Mutating a nanobody against a toxin

The target was a toxin, with this sequence: MKRTIQVMQEADADLKSIWFYGYWNFGINKAEDYARKLYQRFYHLEENELGRKRVDLGNAIFSMPHREHVIYYLVESENVFIMRVLHHSQDALSQISIPIWF

The starting nanobody, numbered sequentially along its chain, was: QVQLQESGGGLVQAGGSLRLSCAASRSISDDSRLNWYRQPPGMQRELVATIFKDGFPVYADSVKGRFTISRDRARNTVYLQMNSLKPEDTGVYYCNAWDNRSNKRISNWYWGQGTQVTVSS

Modelled complex:
């Protein structure tokens, strides 16, 4: 049985920010291509592809690198929750465990 | 399954205007990003305009200031208003919905069948 991919609101905001960064720096086509490949990576998590276990962030939390970013997700029996998509230079503990100031 | 149908294409002289419509067979998710692509003769399909779920539009540089994307949620329709048309705008125009629903598999975008736009000199 495949797990359902759930993109959390914070991850959706991360994806929009990644898209705009790509758009401003590399153009609309590069931004769209990067976004499409990120979603393809999410769908690989439907079955059995698990990244690095991140007990420091919480039980059942995993990370998986994708080019310049790291995907952080929570795995349950029927669902995978995409929590955040952060640039590899960002501190995951501060971004996931503490509210982000704007 | 959502079906998309484009309309409003045709032959127009340079400097003219067209309004493309894309009707959906059923309501598209509020979380969906909606897009217009075009395929110029002999070239690859390229993104022309997109509208995010919050209503914020983004345009390719080649059409910025001339084209406007919009949507009407009540009619399940997305529009592309094309002004000051140039011969370079010639191509088949496709609408596309990026459905972010959790049960979608591997880059399952909904595509229309396309409408031809021809801009004469």
């Amino acid at each position: 049985m495949k797990r359902t991919i759930q993109v959390m609101q914070e991850a959706d905001a991360d994806l929009k920010s990644i898209w705009f960064y790509g758009y401003w720096n590399f153009g609309i086509n590069k931004a769209e291509d990067y976004a499409r490949k990120l979603y393809q990576r999410f769908y690989h998590l439907e079955e059995n592809e698990l990244g690095r276990k991140r007990v420091d962030l919480g039980n059942a939390i995993f990370s998986m690198p994708h080019r310049e970013h790291v995907i952080y997700y929570l795995v349950e029996s029927e669902n995978v929750f995409i929590m955040r998509v952060l640039h590899h230079s960002q501190d995951a503990l501060s971004q996931i465990s503490i509210p982000i100031w704007f | 399954q959502v079906q998309l149908q484009e309309s409003g294409g045709g032959l127009v002289q340079a400097g003219g205007s067209l309004r493309l419509s894309c009707a959906a067979s059923r309501s598209i998710s509020d979380d969906s990003r909606l897009n217009w692509y075009r395929q110029p003769p002999g070239m690859q399909r390229e993104l022309v305009a997109t509208i995010f779920k919050d209503g914020f539009p983004v345009y390719a540089d080649s059409v910025k200031g001339r084209f406007t994307i919009s949507r009407d949620r009540a009619r399940n329709t997305v529009y592309l208003q094309m002004n000051s048309l140039k011969p370079e705008d010639t191509g088949v125009y496709y609408c596309n919905a990026w459905d972010n629903r959790s049960n979608k598999r591997i880059s399952n975008w909904y595509w229309g069948q396309g409408t031809q736009v021809t801009v004469s000199s």

All structures and outcomes described here were predicted by computation, and none was measured in an experiment.

Trial 1 combined R33K in CDR1 with S107P in CDR3, and the pair was predicted to improve binding over the starting design. Lysine kept the salt bridge that arginine had made to the target's E32 and also lay against the target's W19, whose ring suits a lysine's aliphatic stem. Position 107 had no stable contact before or after, and the binder's W98 lost its packing on the target's R36. Either mutation could have been responsible, and both were carried forward in the new incumbent.

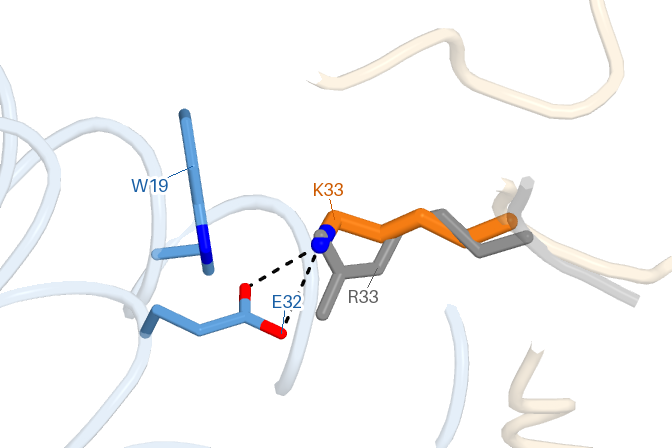
R33K is shown beside the target's W19 and E32, with the old side chain in gray, the new one in orange and target residues in blue. Dashes in these pictures mark polar contacts in a single prediction; the description keeps to bonds found in a majority of the models.

Trial 2 made V58N in CDR2 and N108V in CDR3, and it underperformed the incumbent badly in silico. V58 had sat against the target's W19, F20, Y23 and I28, while N108 had no lasting partner. The variant could not be placed reliably on the target. A polar amide on that hydrophobic patch was a plausible cause, though the trial did not separate the mutations, and both were dropped.

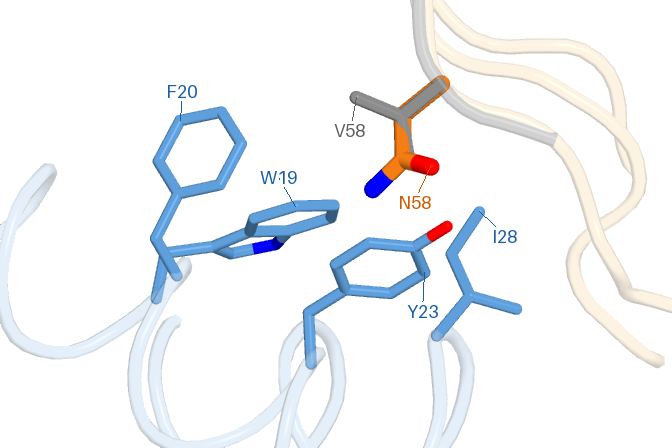
V58N is shown with the target's W19, F20, Y23 and I28, with the variant superimposed on the earlier design's pose.

In trial 3, D54R in CDR2 and W98S in CDR3 were together predicted to impair binding severely. D54 had formed a salt bridge with the target's K16, and W98 had covered the target's E32, A35 and Y39. Neither replacement engaged the target, as might be expected of a reversed charge and a much smaller side chain. The binder's Y37, F52 and D99 also lost contacts, and the incumbent stayed.

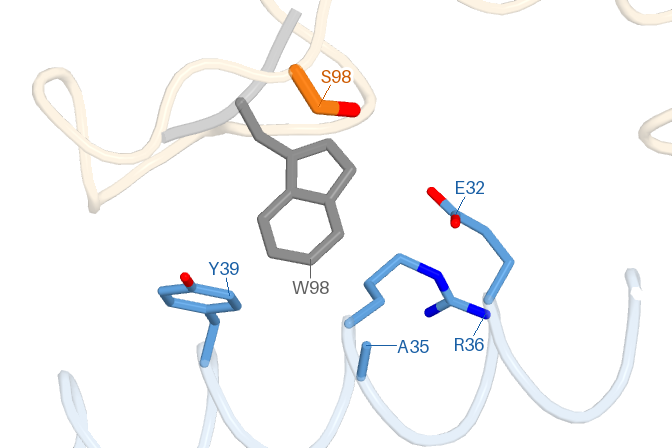
W98S is shown with the target's E32, A35, R36 and Y39.

Trial 4 tested F52Y alone, which underperformed by a wide margin in silico and was discarded. This CDR2 phenylalanine had rested on K16, W19 and F20 of a target helix, and with tyrosine no dependable binding mode emerged. Since the only addition was a hydroxyl, the site probably lacked either room or a hydrogen-bond partner for it.

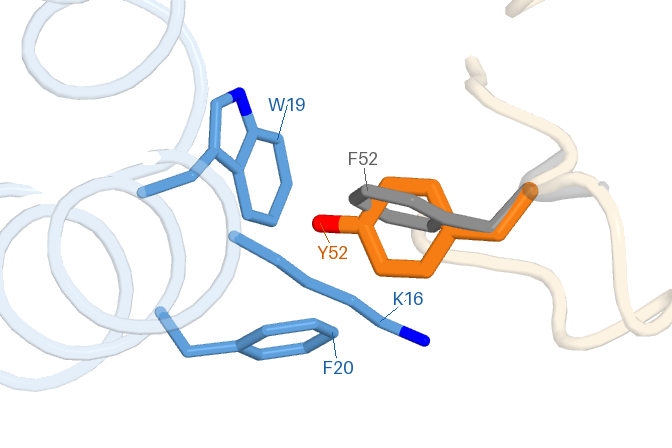
F52Y is shown with the target's K16, W19 and F20, with the variant overlaid on the earlier design's pose.

Trial 5, W109E in CDR3, was predicted to improve binding. Tryptophan had leaned on the target's R36 and Q40, whereas glutamate formed a salt bridge with R36, which also gained a hydrogen bond from the binder's N96. In exchange, the target's E32 lost its hydrogen bond to the binder's Y37, A35 its contact with W98, and Y39 its backbone hydrogen bond with D99. Pairing the arginine's charge apparently outweighed those losses, and E109 joined the incumbent.

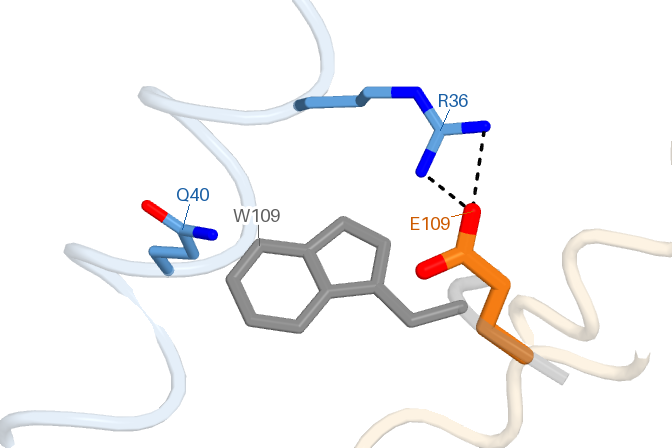
W109E is shown with the target's R36 and Q40.

Trial 6 introduced F52P and greatly underperformed the incumbent in silico. Where phenylalanine had covered the target's W19 and F20, proline only grazed F20. The binder's F56 and V58 also came away from that residue, suggesting that proline had distorted CDR2 as well as removing a ring. In CDR3, W98 left the target's Y39 while K104 met the target's Q6. The mutation was not kept.

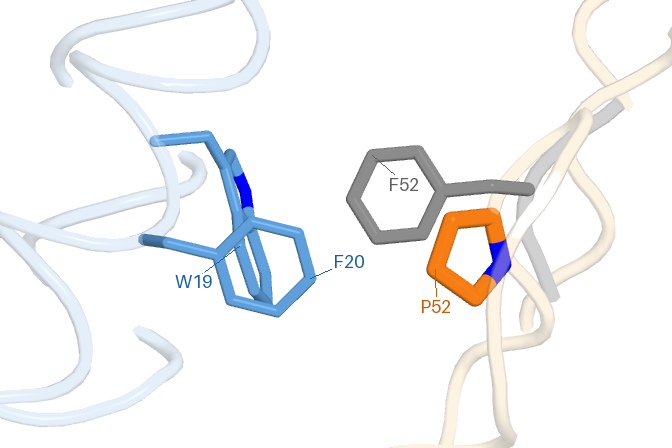
F52P is shown with the target's W19 and F20.

Trial 7 paired F52R with P107Q, a combination predicted to impair binding sharply. Arginine still reached the target's F20 but no longer W19, and glutamine gave up proline's glancing contact with the target's Y43. A charged group seemed a poor substitute for a phenyl ring on this aromatic surface, although P107Q may have shared the blame. Neither went forward.

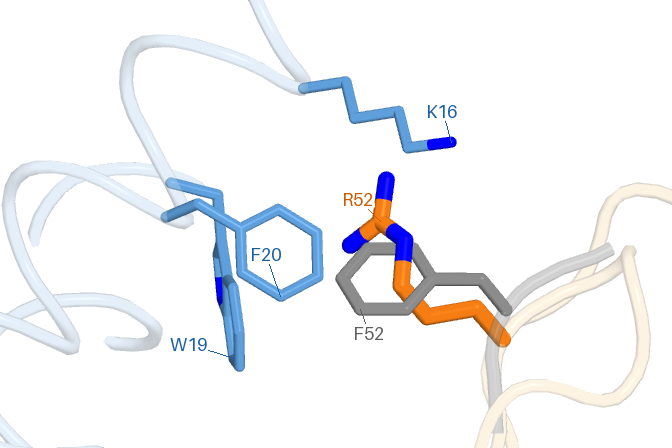
F52R is shown with the target's K16, W19 and F20.

With D99E in CDR3, trial 8 outperformed the incumbent in silico and replaced it. Neither acid held a persistent contact with the target. Nearby, the binder's W98 gained a hydrogen bond to the target's E32, and the binder's N96 lost its bond to the target's R36. The longer side chain may have adjusted the loop, but the contacts did not clearly explain the gain.

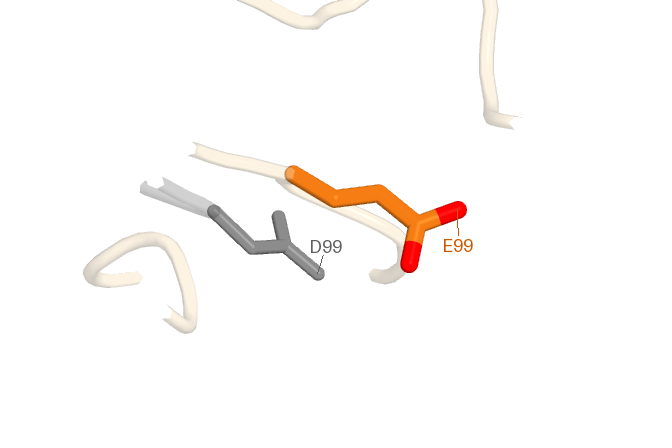
D99E is shown with no target residue close enough to be drawn.

Trial 9 brought F56L in CDR2 together with N96Q and N108L in CDR3, and the set was predicted to improve binding. L56 lay against the target's F20 as phenylalanine had, so that contact did not require a ring. Q96 newly brushed the target's E32, and L108, like the asparagine before it, only skimmed the target's Y43. The binder's F52 also regained contact with the target's K16. No single mutation could be credited, and all three entered the incumbent.

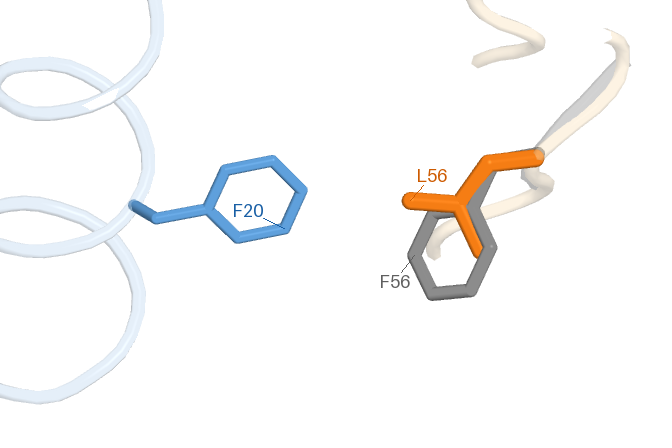
F56L is shown with the target's F20.

Trial 10, K33I, was predicted to impair binding greatly and was rejected. Isoleucine could not replace the lysine's salt bridge to the target's E32, and the modelled complex had no trustworthy arrangement. Both arginine and lysine had made that bridge, so a long, positively charged side chain appeared to be what mattered.

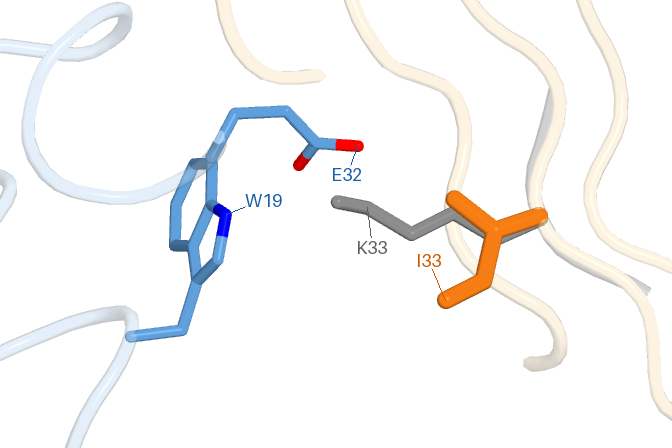
K33I is shown with the target's W19 and E32, with the variant superimposed on the earlier design's pose.

In trial 11, K53N in CDR2 left predicted binding essentially unchanged. The lysine's salt bridge to the target's D12 disappeared, and asparagine formed nothing stable in its place. This ion pair seemed to contribute little, as is common when water competes for the charges. The incumbent retained K53.

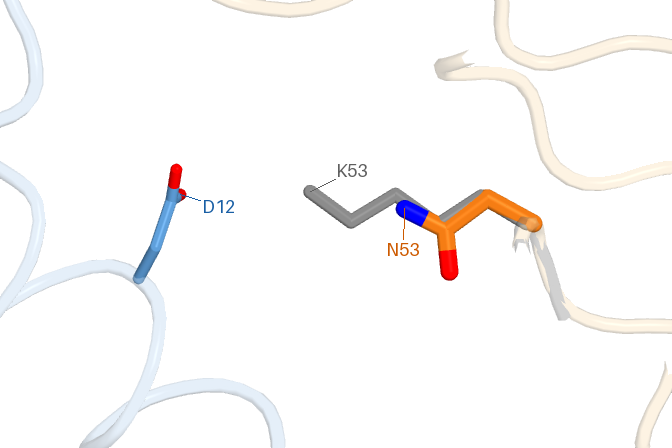
K53N is shown with the target's D12.

Trial 12 combined F52T with L108Q and underperformed heavily in silico. Threonine scarcely reached the target's F20, where phenylalanine had spanned K16, W19 and F20, and the binder's V58 lost its hold on F20 too. Position 108 kept its faint contact with the target's Y43. The lost packing made F52T the likelier cause, without proving it, and both mutations were set aside.

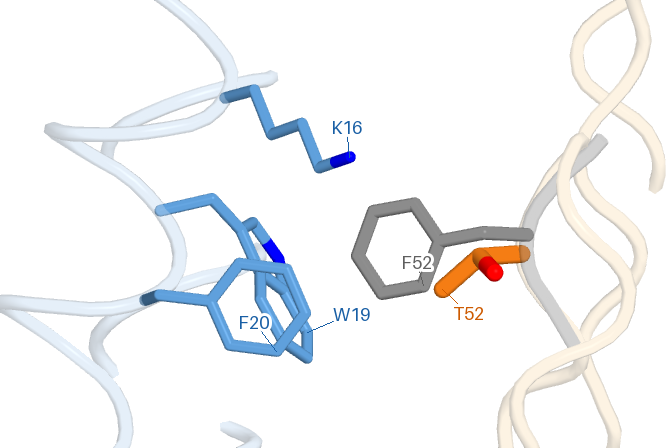
F52T is shown with the target's K16, W19 and F20.

Trial 13 made V58N on its own, which was predicted to impair binding. Asparagine remained against the target's W19, F20 and Y23, but the binder's framework residue K64 lost its hydrogen bond to Y23. Holding an amide against aromatic rings probably cost hydration with little in return. The setback was smaller than in trial 2, though the background had changed and N108V was absent. Valine stayed.

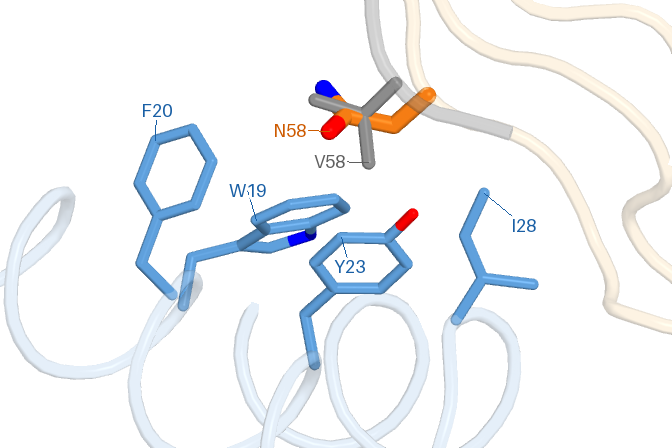
V58N is shown with the target's W19, F20, Y23 and I28.

Trial 14 tried V58M, and this variant underperformed the incumbent drastically in silico. Methionine touched the same target aromatics as valine, but the surroundings of the target's K16 changed: it lost its packing with the binder's F52 and its salt bridge to D54, and the binder's K53 brought a like charge close. The longer side chain may have displaced CDR2, implying that size mattered here as well as hydrophobicity. The incumbent was kept.

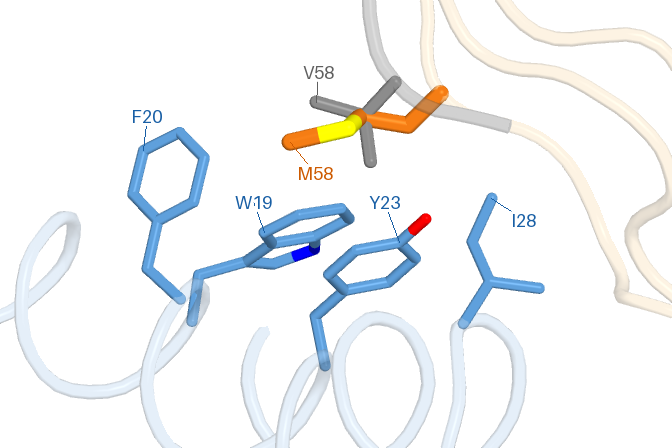
V58M is shown with the target's W19, F20, Y23 and I28.

Trial 15, I106L in CDR3, performed about as well as the incumbent in silico and was not adopted. Isoleucine had nestled among the target's I5, Y39, F42 and Y43, and leucine kept all of these except Y39. This hydrophobic site seemed to tolerate different branching in a side chain of the same size.

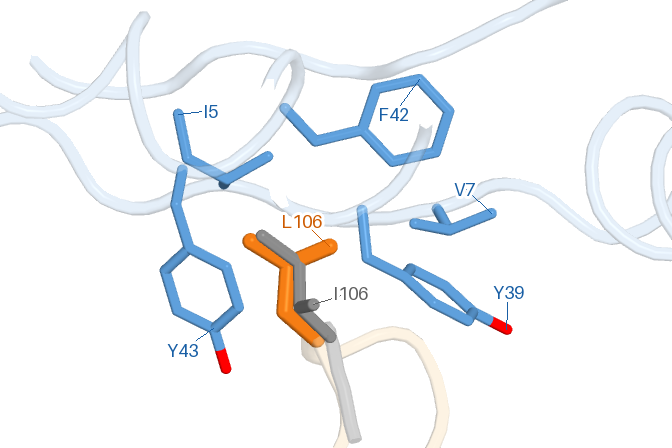
I106L is shown with the target's I5, V7, Y39, F42 and Y43.

Trial 16 joined K33T to I106Y and was predicted to impair binding severely. No convincing placement on the target was found. Threonine removed the charge that had paired with the target's E32, and tyrosine may have been too bulky for the site formed by the target's I5, Y39, F42 and Y43. Given trial 10, the lost charge could have sufficed, so the effect of tyrosine remained uncertain. Neither mutation was retained.

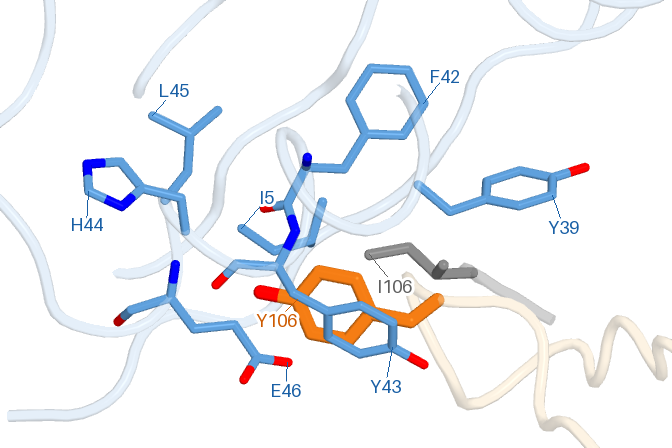
I106Y is shown with the target's I5, Y39, F42, Y43, H44, L45 and E46, with the variant overlaid on the earlier design's pose.

The best design overall came from trial 9 and carried R33K, F56L, N96Q, D99E, S107P, N108L and W109E. It far outperformed the starting nanobody in silico, and its interface was predicted with confidence. Its sequence was: QVQLQESGGGLVQAGGSLRLSCAASRSISDDSKLNWYRQPPGMQRELVATIFKDGLPVYADSVKGRFTISRDRARNTVYLQMNSLKPEDTGVYYCQAWENRSNKRIPLEYWGQGTQVTVSS

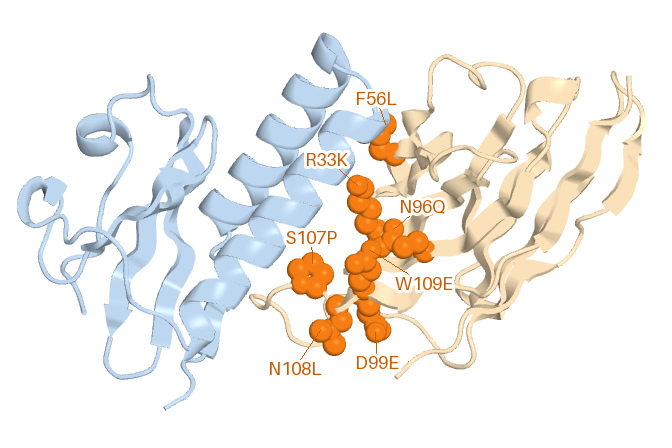
The whole final complex is shown with the target in pale blue, the binder in pale orange and the side chains that differ from the start as orange spheres.

The predictions favored a close hydrophobic fit between CDR2 and the target's W19, F20 and Y23. That meant phenylalanine at binder position 52 and a compact valine at 58, supported by T50 and L56. CDR3 covered another hydrophobic surface, with W98 against the target's R36 and Y39, P107 against Y39, and isoleucine or leucine at 106 against the target's I5, F42 and Y43.

They also favored complementary charges: a positive side chain at binder position 33 for the target's E32, and glutamate at 109 for the target's R36. The binder's D54, opposite the target's K16, looked worth keeping, though it was only changed together with W98, whereas the binder's K53 appeared dispensable. The changes to avoid, by these predictions, were removing the charge at 33, putting a polar or longer side chain at 58, and replacing the phenylalanine at 52, even with tyrosine.